# Side-chain preferences of a minibinder against phosphopantetheine adenylyltransferase

The target is bacterial phosphopantetheine adenylyltransferase.

Target sequence: MKRIVYPGTFDPITRGHIDLVERASKLFDTVVLAVANSEKKQPMFALQERMELCAEALSHLPNIEVCSFTGLTVELAQEQNCHSILRGVRTVADYEYELQLANMNRALAPDLETVFLTPGESLSYVSSSLLREIASMGGDVSRFVPDNVMVALNARFSRK

Starting minibinder: GRSREERREERREARREVLKKFSKKMEEILIDRDDFDDEDLEEIMEALFRQLPEELAEIDAEYA

In silico complex, binder last:
């Protein structure tokens, strides 16, 4: 069984992330979406909330598992019986850094591969951090997030 | 004390811990890459790539 793990903060999950998972779901038997648990960063949405938003947003796919993690992705992959790590790549410059990370991860776990996929062109330039900023200013981000995330953003920013 | 093979194993383990440390730092940055503009990202990554060989060299000198 070919299992791949996709680590990220997903604060929140975007249509770009979903597109990447959809592409990976066609290539692997299971995609494990792993939500990073880092209290040091003070995410907008709590860990459990991010996990629930992800699970709902990906419920149309039959082969997605959602979990949380701390620590190294190589250890996460072993815990989840994954032989591959999924990374999204938007630019050539970012790819150079991602390649160096992939080489270090291979040194730590020789049987672990890194797979790079790109999201669709129209979705590749909008990050979770940009979406959070636009939404906080009252902007309409509905074209970049699934409906459940839009509801969560509206609830967050309508409070005084 | 320690045999030549035990010292080589200890050196490999020490180097592995350095690799884990730097891999964790790079992962944390790249997972949230969008929190950095291009200049800040380049500065941080260049600093890490400068530091990594220095720490490995310190390990190698210790176990020479």

All structures described here are computed models of the binder with its target, so every binding outcome is a prediction rather than a measurement.

## Along the target helix that carries Asp94 and Tyr97

The starting sequence serves as the working design, against which each mutant is compared. The first swap, L41F, replaces a leucine in the binder's second helix that rests against the target's Tyr97. Predicted binding is essentially unchanged, and the leucine stays. Phe41 keeps the Tyr97 contact and also reaches the target's Asp94, which suggests that either hydrophobic side chain can cover the tyrosine and that the extra reach adds little.

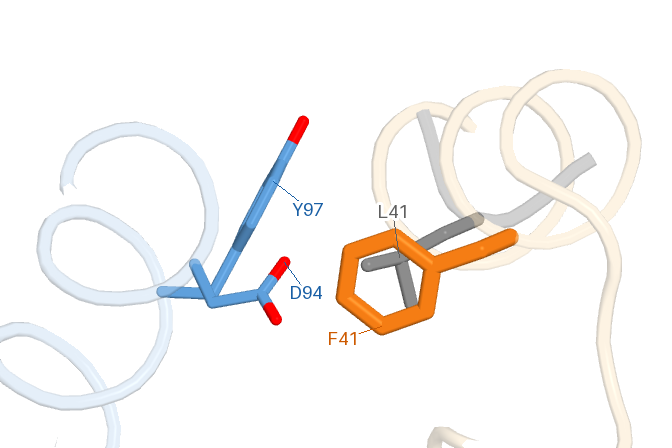
The L41F swap beside the target's Asp94 and Tyr97, with the old side chain in gray, the new one in orange and target residues in blue. Dashes in these pictures mark polar contacts in a single prediction; the discussion ignores those that don't recur across predictions.

L30P falls late in the binder's first helix, where Leu30 lies against the target's Tyr97, Glu98 and Leu101 and hydrogen-bonds through its backbone to Arg87. The mutant is a far poorer predicted binder and is discarded. Modelling finds no reliable placement for it, so its contacts cannot be read. Proline lacks the amide hydrogen that a helix uses and cannot reach as far as leucine, so it may disturb both backbone and packing.

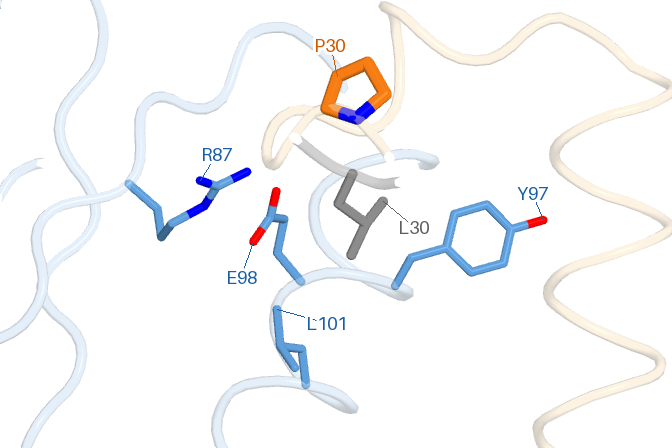
The L30P mutant laid onto the earlier design's pose, with the target's Arg87, Tyr97, Glu98 and Leu101.

In the loop between the binder's helices, R33S shortens an arginine that packs on the target's Asp94 and forms a salt bridge with it, while lying near the like charge of Arg90. This swap is predicted to destabilize the complex severely and is not kept. Ser33 hydrogen-bonds to Arg90, and the binder's Asp34 gains a hydrogen bond to the backbone of the target's Ser128, but the Asp94 contacts vanish. The salt bridge and packing seem to be worth much more than relief from the nearby positive charge.

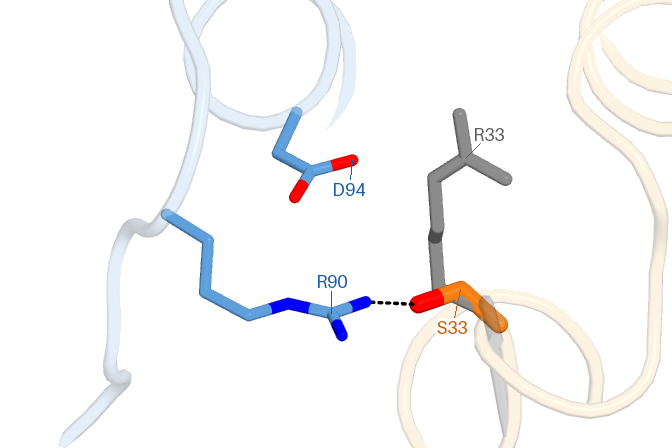
The R33S swap with the target's Arg90 and Asp94.

M26I alters a first-helix methionine that touches the target's Gln100, Leu101 and Met104. The result is a better predicted binder, and it becomes the working design. Ile26 gives up Gln100 but retains the hydrophobic pair, Leu101 and Met104, and the binder's Arg33 no longer sits close to the target's Arg90. A compact, less flexible side chain may fit this nonpolar patch at a lower cost in conformational freedom, although the shift in the loop could also contribute.

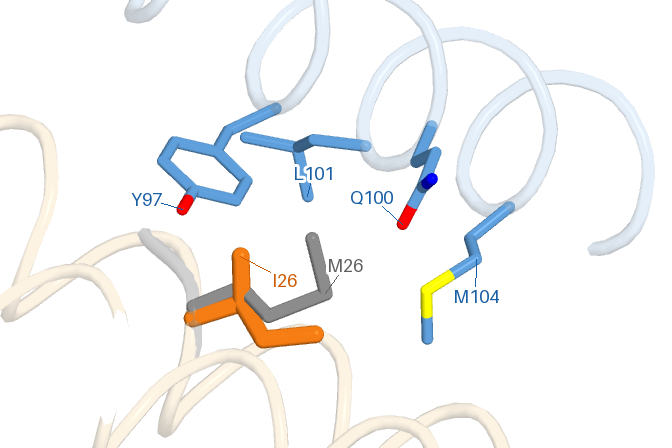
The M26I swap among the target's Tyr97, Gln100, Leu101 and Met104.

With Ile26 in place, R33Q substitutes a neutral amide for the arginine that still packs and pairs with the target's Asp94. A large destabilization of the complex is predicted, so arginine remains. Gln33 only grazes Asp94 and Arg90. Elsewhere, the binder's Asp32 gains packing on the target's Lys41, while the binder's Leu41 loses Tyr97. Since neither serine nor glutamine can replace arginine, the position probably needs positive charge as well as polarity and reach.

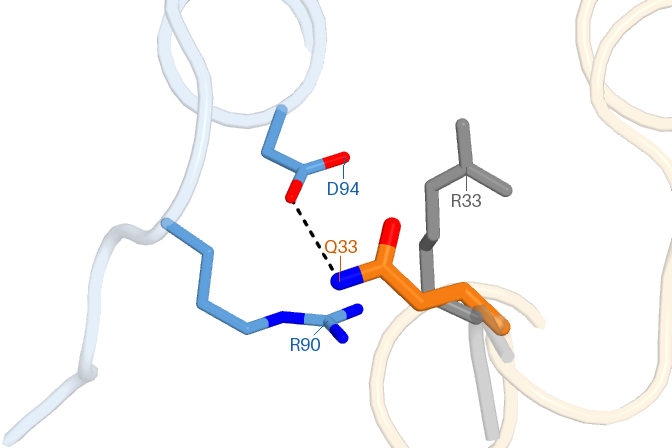
The R33Q swap near the target's Arg90 and Asp94.

L30F puts an aromatic ring in place of the binder leucine that meets the target's Tyr97, Glu98 and Leu101. It yields a much poorer predicted binder and is set aside. Phe30 keeps Tyr97, Glu98 and the backbone bond to Arg87, but loses Leu101. The binder's Ile31 picks up the target's Pro7 and Phe69, and Phe49 picks up Met104, whereas Lys20 leaves Leu108 and Ser23 loses its hydrogen bond to Asn105. The ring probably shifts the first helix, implying a site closely matched to leucine's shape.

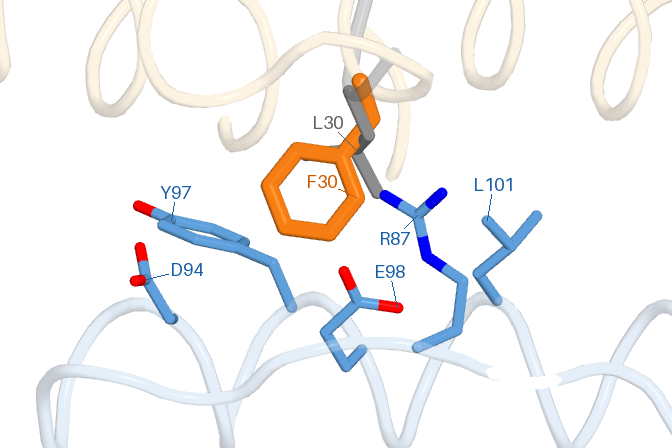
The L30F swap with the target's Arg87, Asp94, Tyr97, Glu98 and Leu101.

On the binder's second helix, E42L changes a glutamate that only brushes the target's Tyr97. The swap is predicted to destabilize the complex, and the working design keeps its glutamate. Leu42 makes no more contact with the tyrosine, and the backbone bond between the binder's Leu30 and the target's Arg87 disappears. These contacts do not clearly explain the result, though a largely exposed position may simply suit a charged residue better.

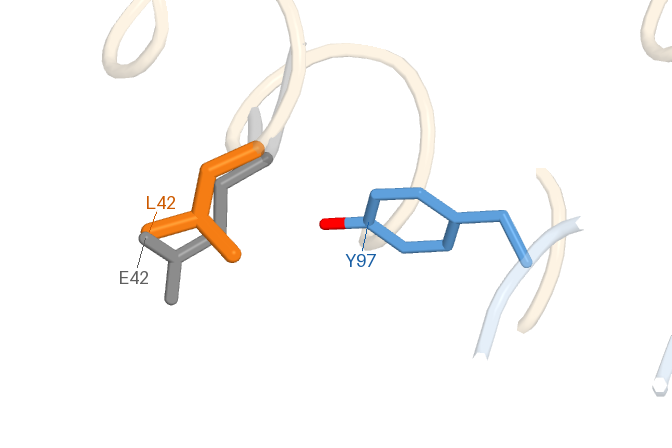
The E42L swap beside the target's Tyr97.

## The middle of the first helix and the acidic loop

K20M removes the charge from a first-helix lysine that lies against the target's Leu72 and Leu108. The mutant is neither a better nor a poorer predicted binder, and it is not adopted. Met20 touches the same leucines, while the binder's Arg33 again approaches the target's Arg90. Methionine resembles the nonpolar stem of lysine, which is probably the part these leucines use.

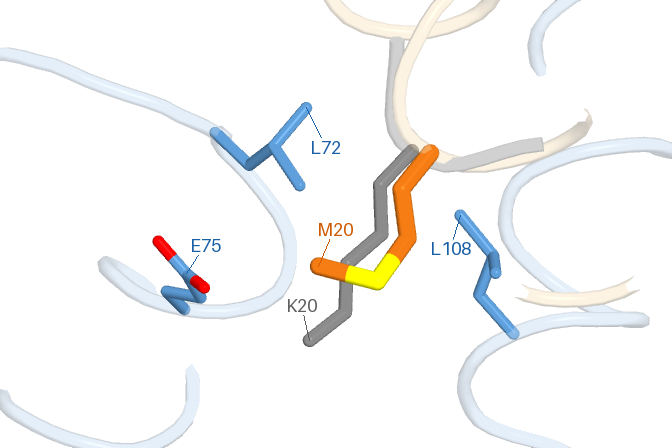
The K20M swap with the target's Leu72, Glu75 and Leu108.

D32T acts on the binder's loop, where Asp32 hydrogen-bonds to the target's Thr9 and forms a salt bridge with the target's Lys41. Here the prediction is a sharply destabilized complex, so aspartate is retained. Thr32 merely packs against the lysine, with both polar interactions gone. A carboxylate can accept a hydrogen bond and balance a positive charge at once, and a neutral hydroxyl appears to be no substitute.

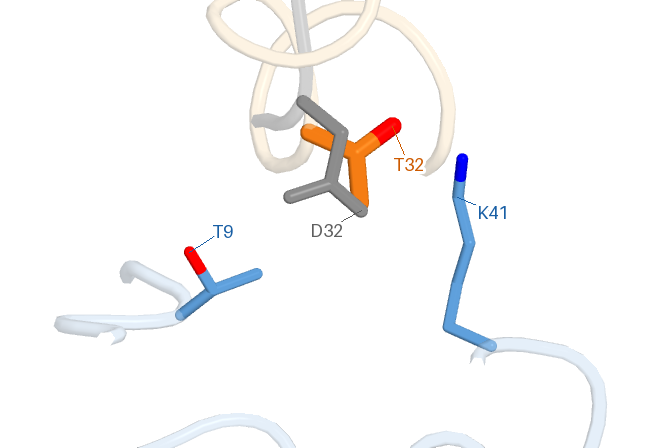
The D32T swap with the target's Thr9 and Lys41.

S23D introduces a charge at a first-helix serine that hydrogen-bonds to the target's Asn105. The predicted stability of the complex stays about the same, and the swap is not carried forward. Asp23 loses that bond and instead touches the target's Leu72 and Leu108, while the binder's Leu30 loses its backbone bond to Arg87. Either the new packing offsets these losses, or the two hydrogen bonds contribute little.

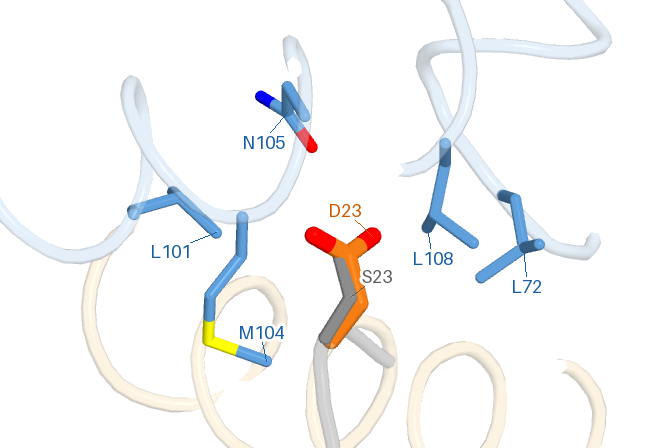
The S23D swap amid the target's Leu72, Leu101, Met104, Asn105 and Leu108.

Back in the binder's loop, D34Y replaces an aspartate that forms a salt bridge with the target's Arg90 and touches Ser127. This mutant is a poorer predicted binder and is dropped. Tyr34 packs against both residues and hydrogen-bonds to the target's Asp94. It cannot balance the arginine's charge, however, and the added contacts apparently fail to repay that loss.

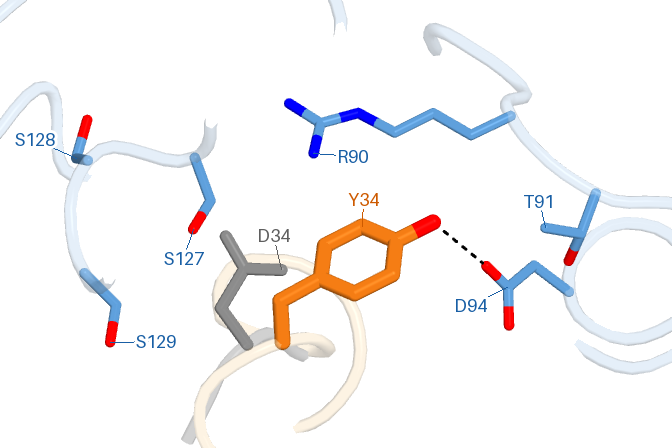
The D34Y swap with nearby target residues, including Arg90, Asp94 and Ser127.

D34P exchanges the same aspartate, still paired with Arg90 and touching Ser127, for a residue that restricts the backbone. It too is predicted to destabilize the complex, leaving the working design as it was. Pro34 holds the target's Arg90 only through a backbone hydrogen bond, and the binder's Leu41 comes away from Tyr97. Tyrosine and proline differ greatly in shape, so the missing negative charge is the likeliest common cause.

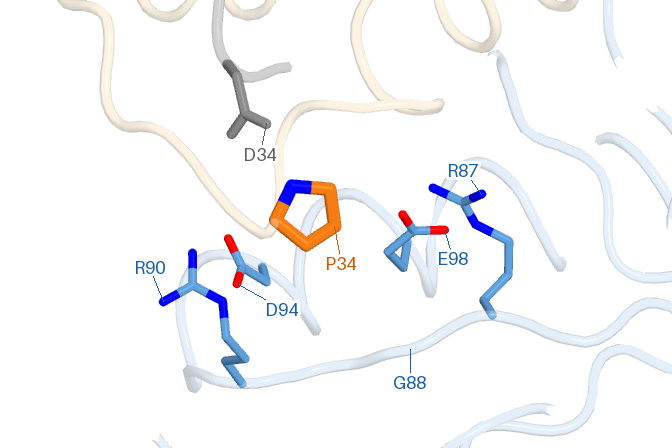
The D34P swap, with the old binder laid onto the new pose, near the target's Arg87, Gly88, Arg90, Asp94 and Glu98.

## Positions across the two helices

F49T places a small polar side chain in the binder's second helix, where Phe49 rests on the target's Gln100. The mutant is a far poorer predicted binder and is rejected. Thr49 has no lasting contact with the target, and the binder's Leu52 loses Met104, although Ile44 now meets Tyr97 and Leu48 meets Gln100. This rearrangement suggests that the large ring helps seat the second helix, perhaps by supporting the binder's own core as well.

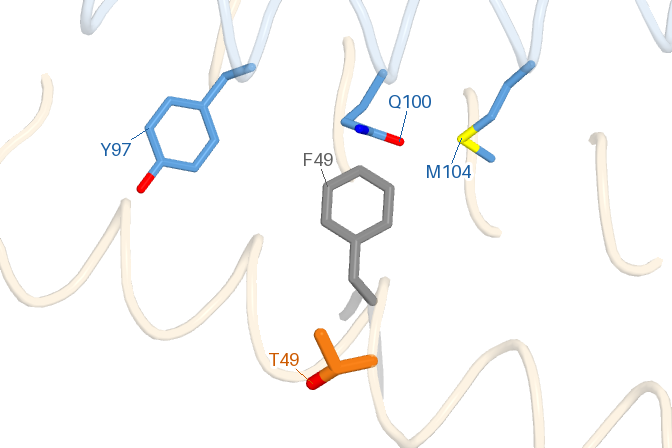
The F49T swap with the target's Tyr97, Gln100 and Met104.

At the end of the binder's first helix, I31F enlarges an isoleucine that touches only the target's Gly8. The swap is predicted to stabilize the complex, and it joins M26I in the working design. Phe31 keeps Gly8 and extends to Pro7, Ala36, Phe69 and Arg87, all on the target's strands. The ring appears to fill a largely nonpolar pocket that isoleucine leaves partly empty. The gain comes despite the loss of the backbone bond from the binder's Leu30 to Arg87.

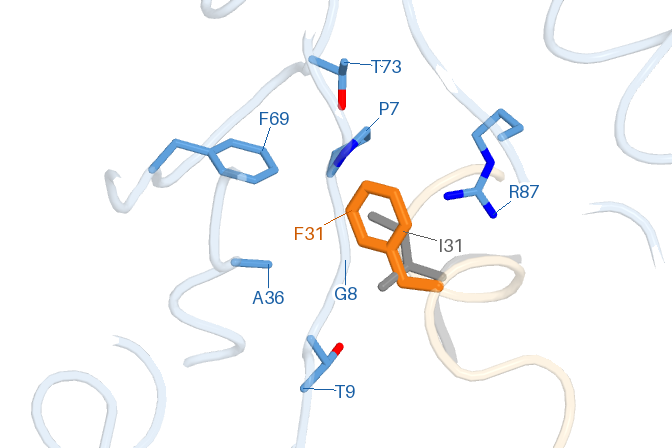
The I31F swap among the target's Pro7, Gly8, Thr9, Ala36, Phe69, Thr73 and Arg87.

Y63F removes the hydroxyl from a tyrosine near the binder's C-terminus that has no persistent contact with the target. The mutant is a comparable predicted binder, and tyrosine stays. Phe63 is likewise clear of the interface, so the hydroxyl probably has no part in recognition.

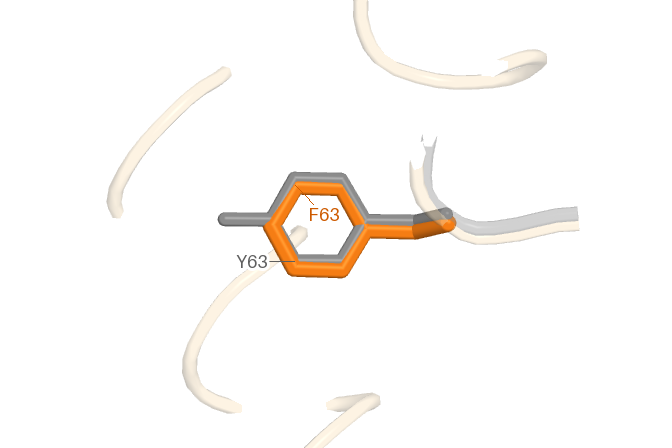
The Y63F swap, with no target residue close enough to be drawn.

E17P puts proline into the binder's first helix, at a glutamate that does not regularly touch the target. No appreciable change in the complex's stability is predicted, and the swap is left out. Pro17 also stays off the target, though the neighboring Arg16 loses its packing on the target's Leu108. Proline usually strains a helix, so the tolerance may mean that this stretch matters less than the one around Leu30.

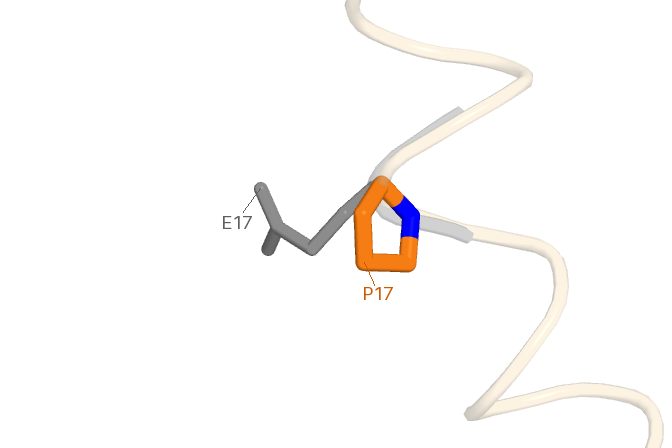
The E17P swap, which has no target residue near enough to show.

L41K gives a positive charge to the second-helix position where the binder's leucine covers the target's Tyr97. The complex is predicted to be strongly destabilized, and leucine is kept. The new lysine makes no sustained target contact. The binder's Phe49 gains Tyr97 and Leu19 gains Met104, but the salt bridges from Lys20 to the target's Glu75 and from Asp34 to Arg90 are lost, as is the backbone bond from Glu28 to the target's own Lys41. Given that phenylalanine is tolerated, the position seems to need a hydrophobic group, without which the wider interface shifts.

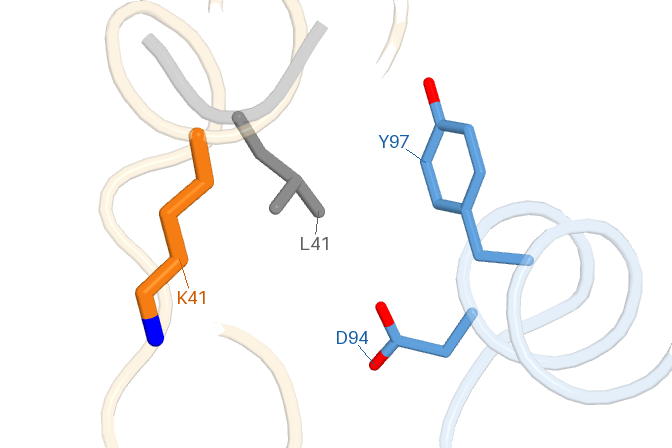
The L41K swap near the target's Asp94 and Tyr97.

## What the target wants from a binder

The best design overall carries M26I and I31F and is a far better predicted binder than the starting sequence.

Final minibinder: GRSREERREERREARREVLKKFSKKIEEILFDRDDFDDEDLEEIMEALFRQLPEELAEIDAEYA

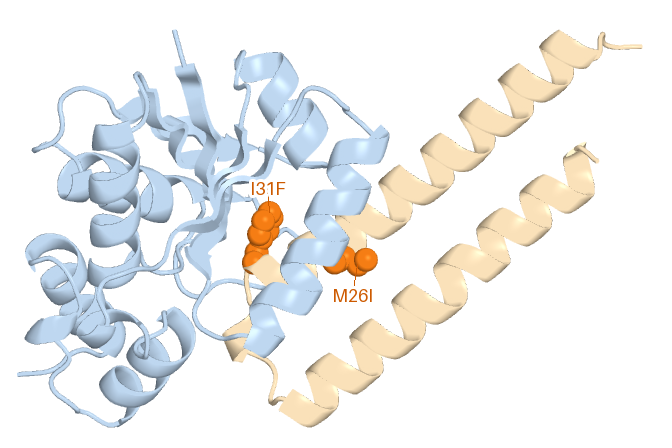
The whole final complex, with the target in pale blue, the binder in pale orange and the side chains that differ from the start as orange spheres.

The predictions favor hydrophobic side chains matched in shape to each site. Binder position 31 prefers an aromatic ring in the pocket around the target's Pro7, Gly8, Ala36 and Phe69. Position 26 prefers isoleucine to methionine against Leu101 and Met104, and position 30 favors leucine against Tyr97, Glu98 and Leu101. On the second helix, leucine or phenylalanine at 41 covers Tyr97, and phenylalanine at 49 lies against Gln100 and Met104.

In the binder's loop, they favor complementary charges: Asp32 for the target's Lys41 and Thr9, Arg33 for Asp94, and Asp34 for Arg90. Every neutral replacement tried at these positions weakens predicted binding, even when it forms new hydrogen bonds. The binder's Glu27 also hydrogen-bonds to the target's Thr73, and Asp35 pairs with Arg132, but neither is varied, so their importance is untested.

Binder positions 17, 20, 23 and 63 accept the swaps tried with little predicted effect. The changes that the models advise against are neutralizing loop positions 32 to 34, placing proline or phenylalanine at 30, lysine at 41 or threonine at 49, and replacing the peripheral Glu42 with leucine.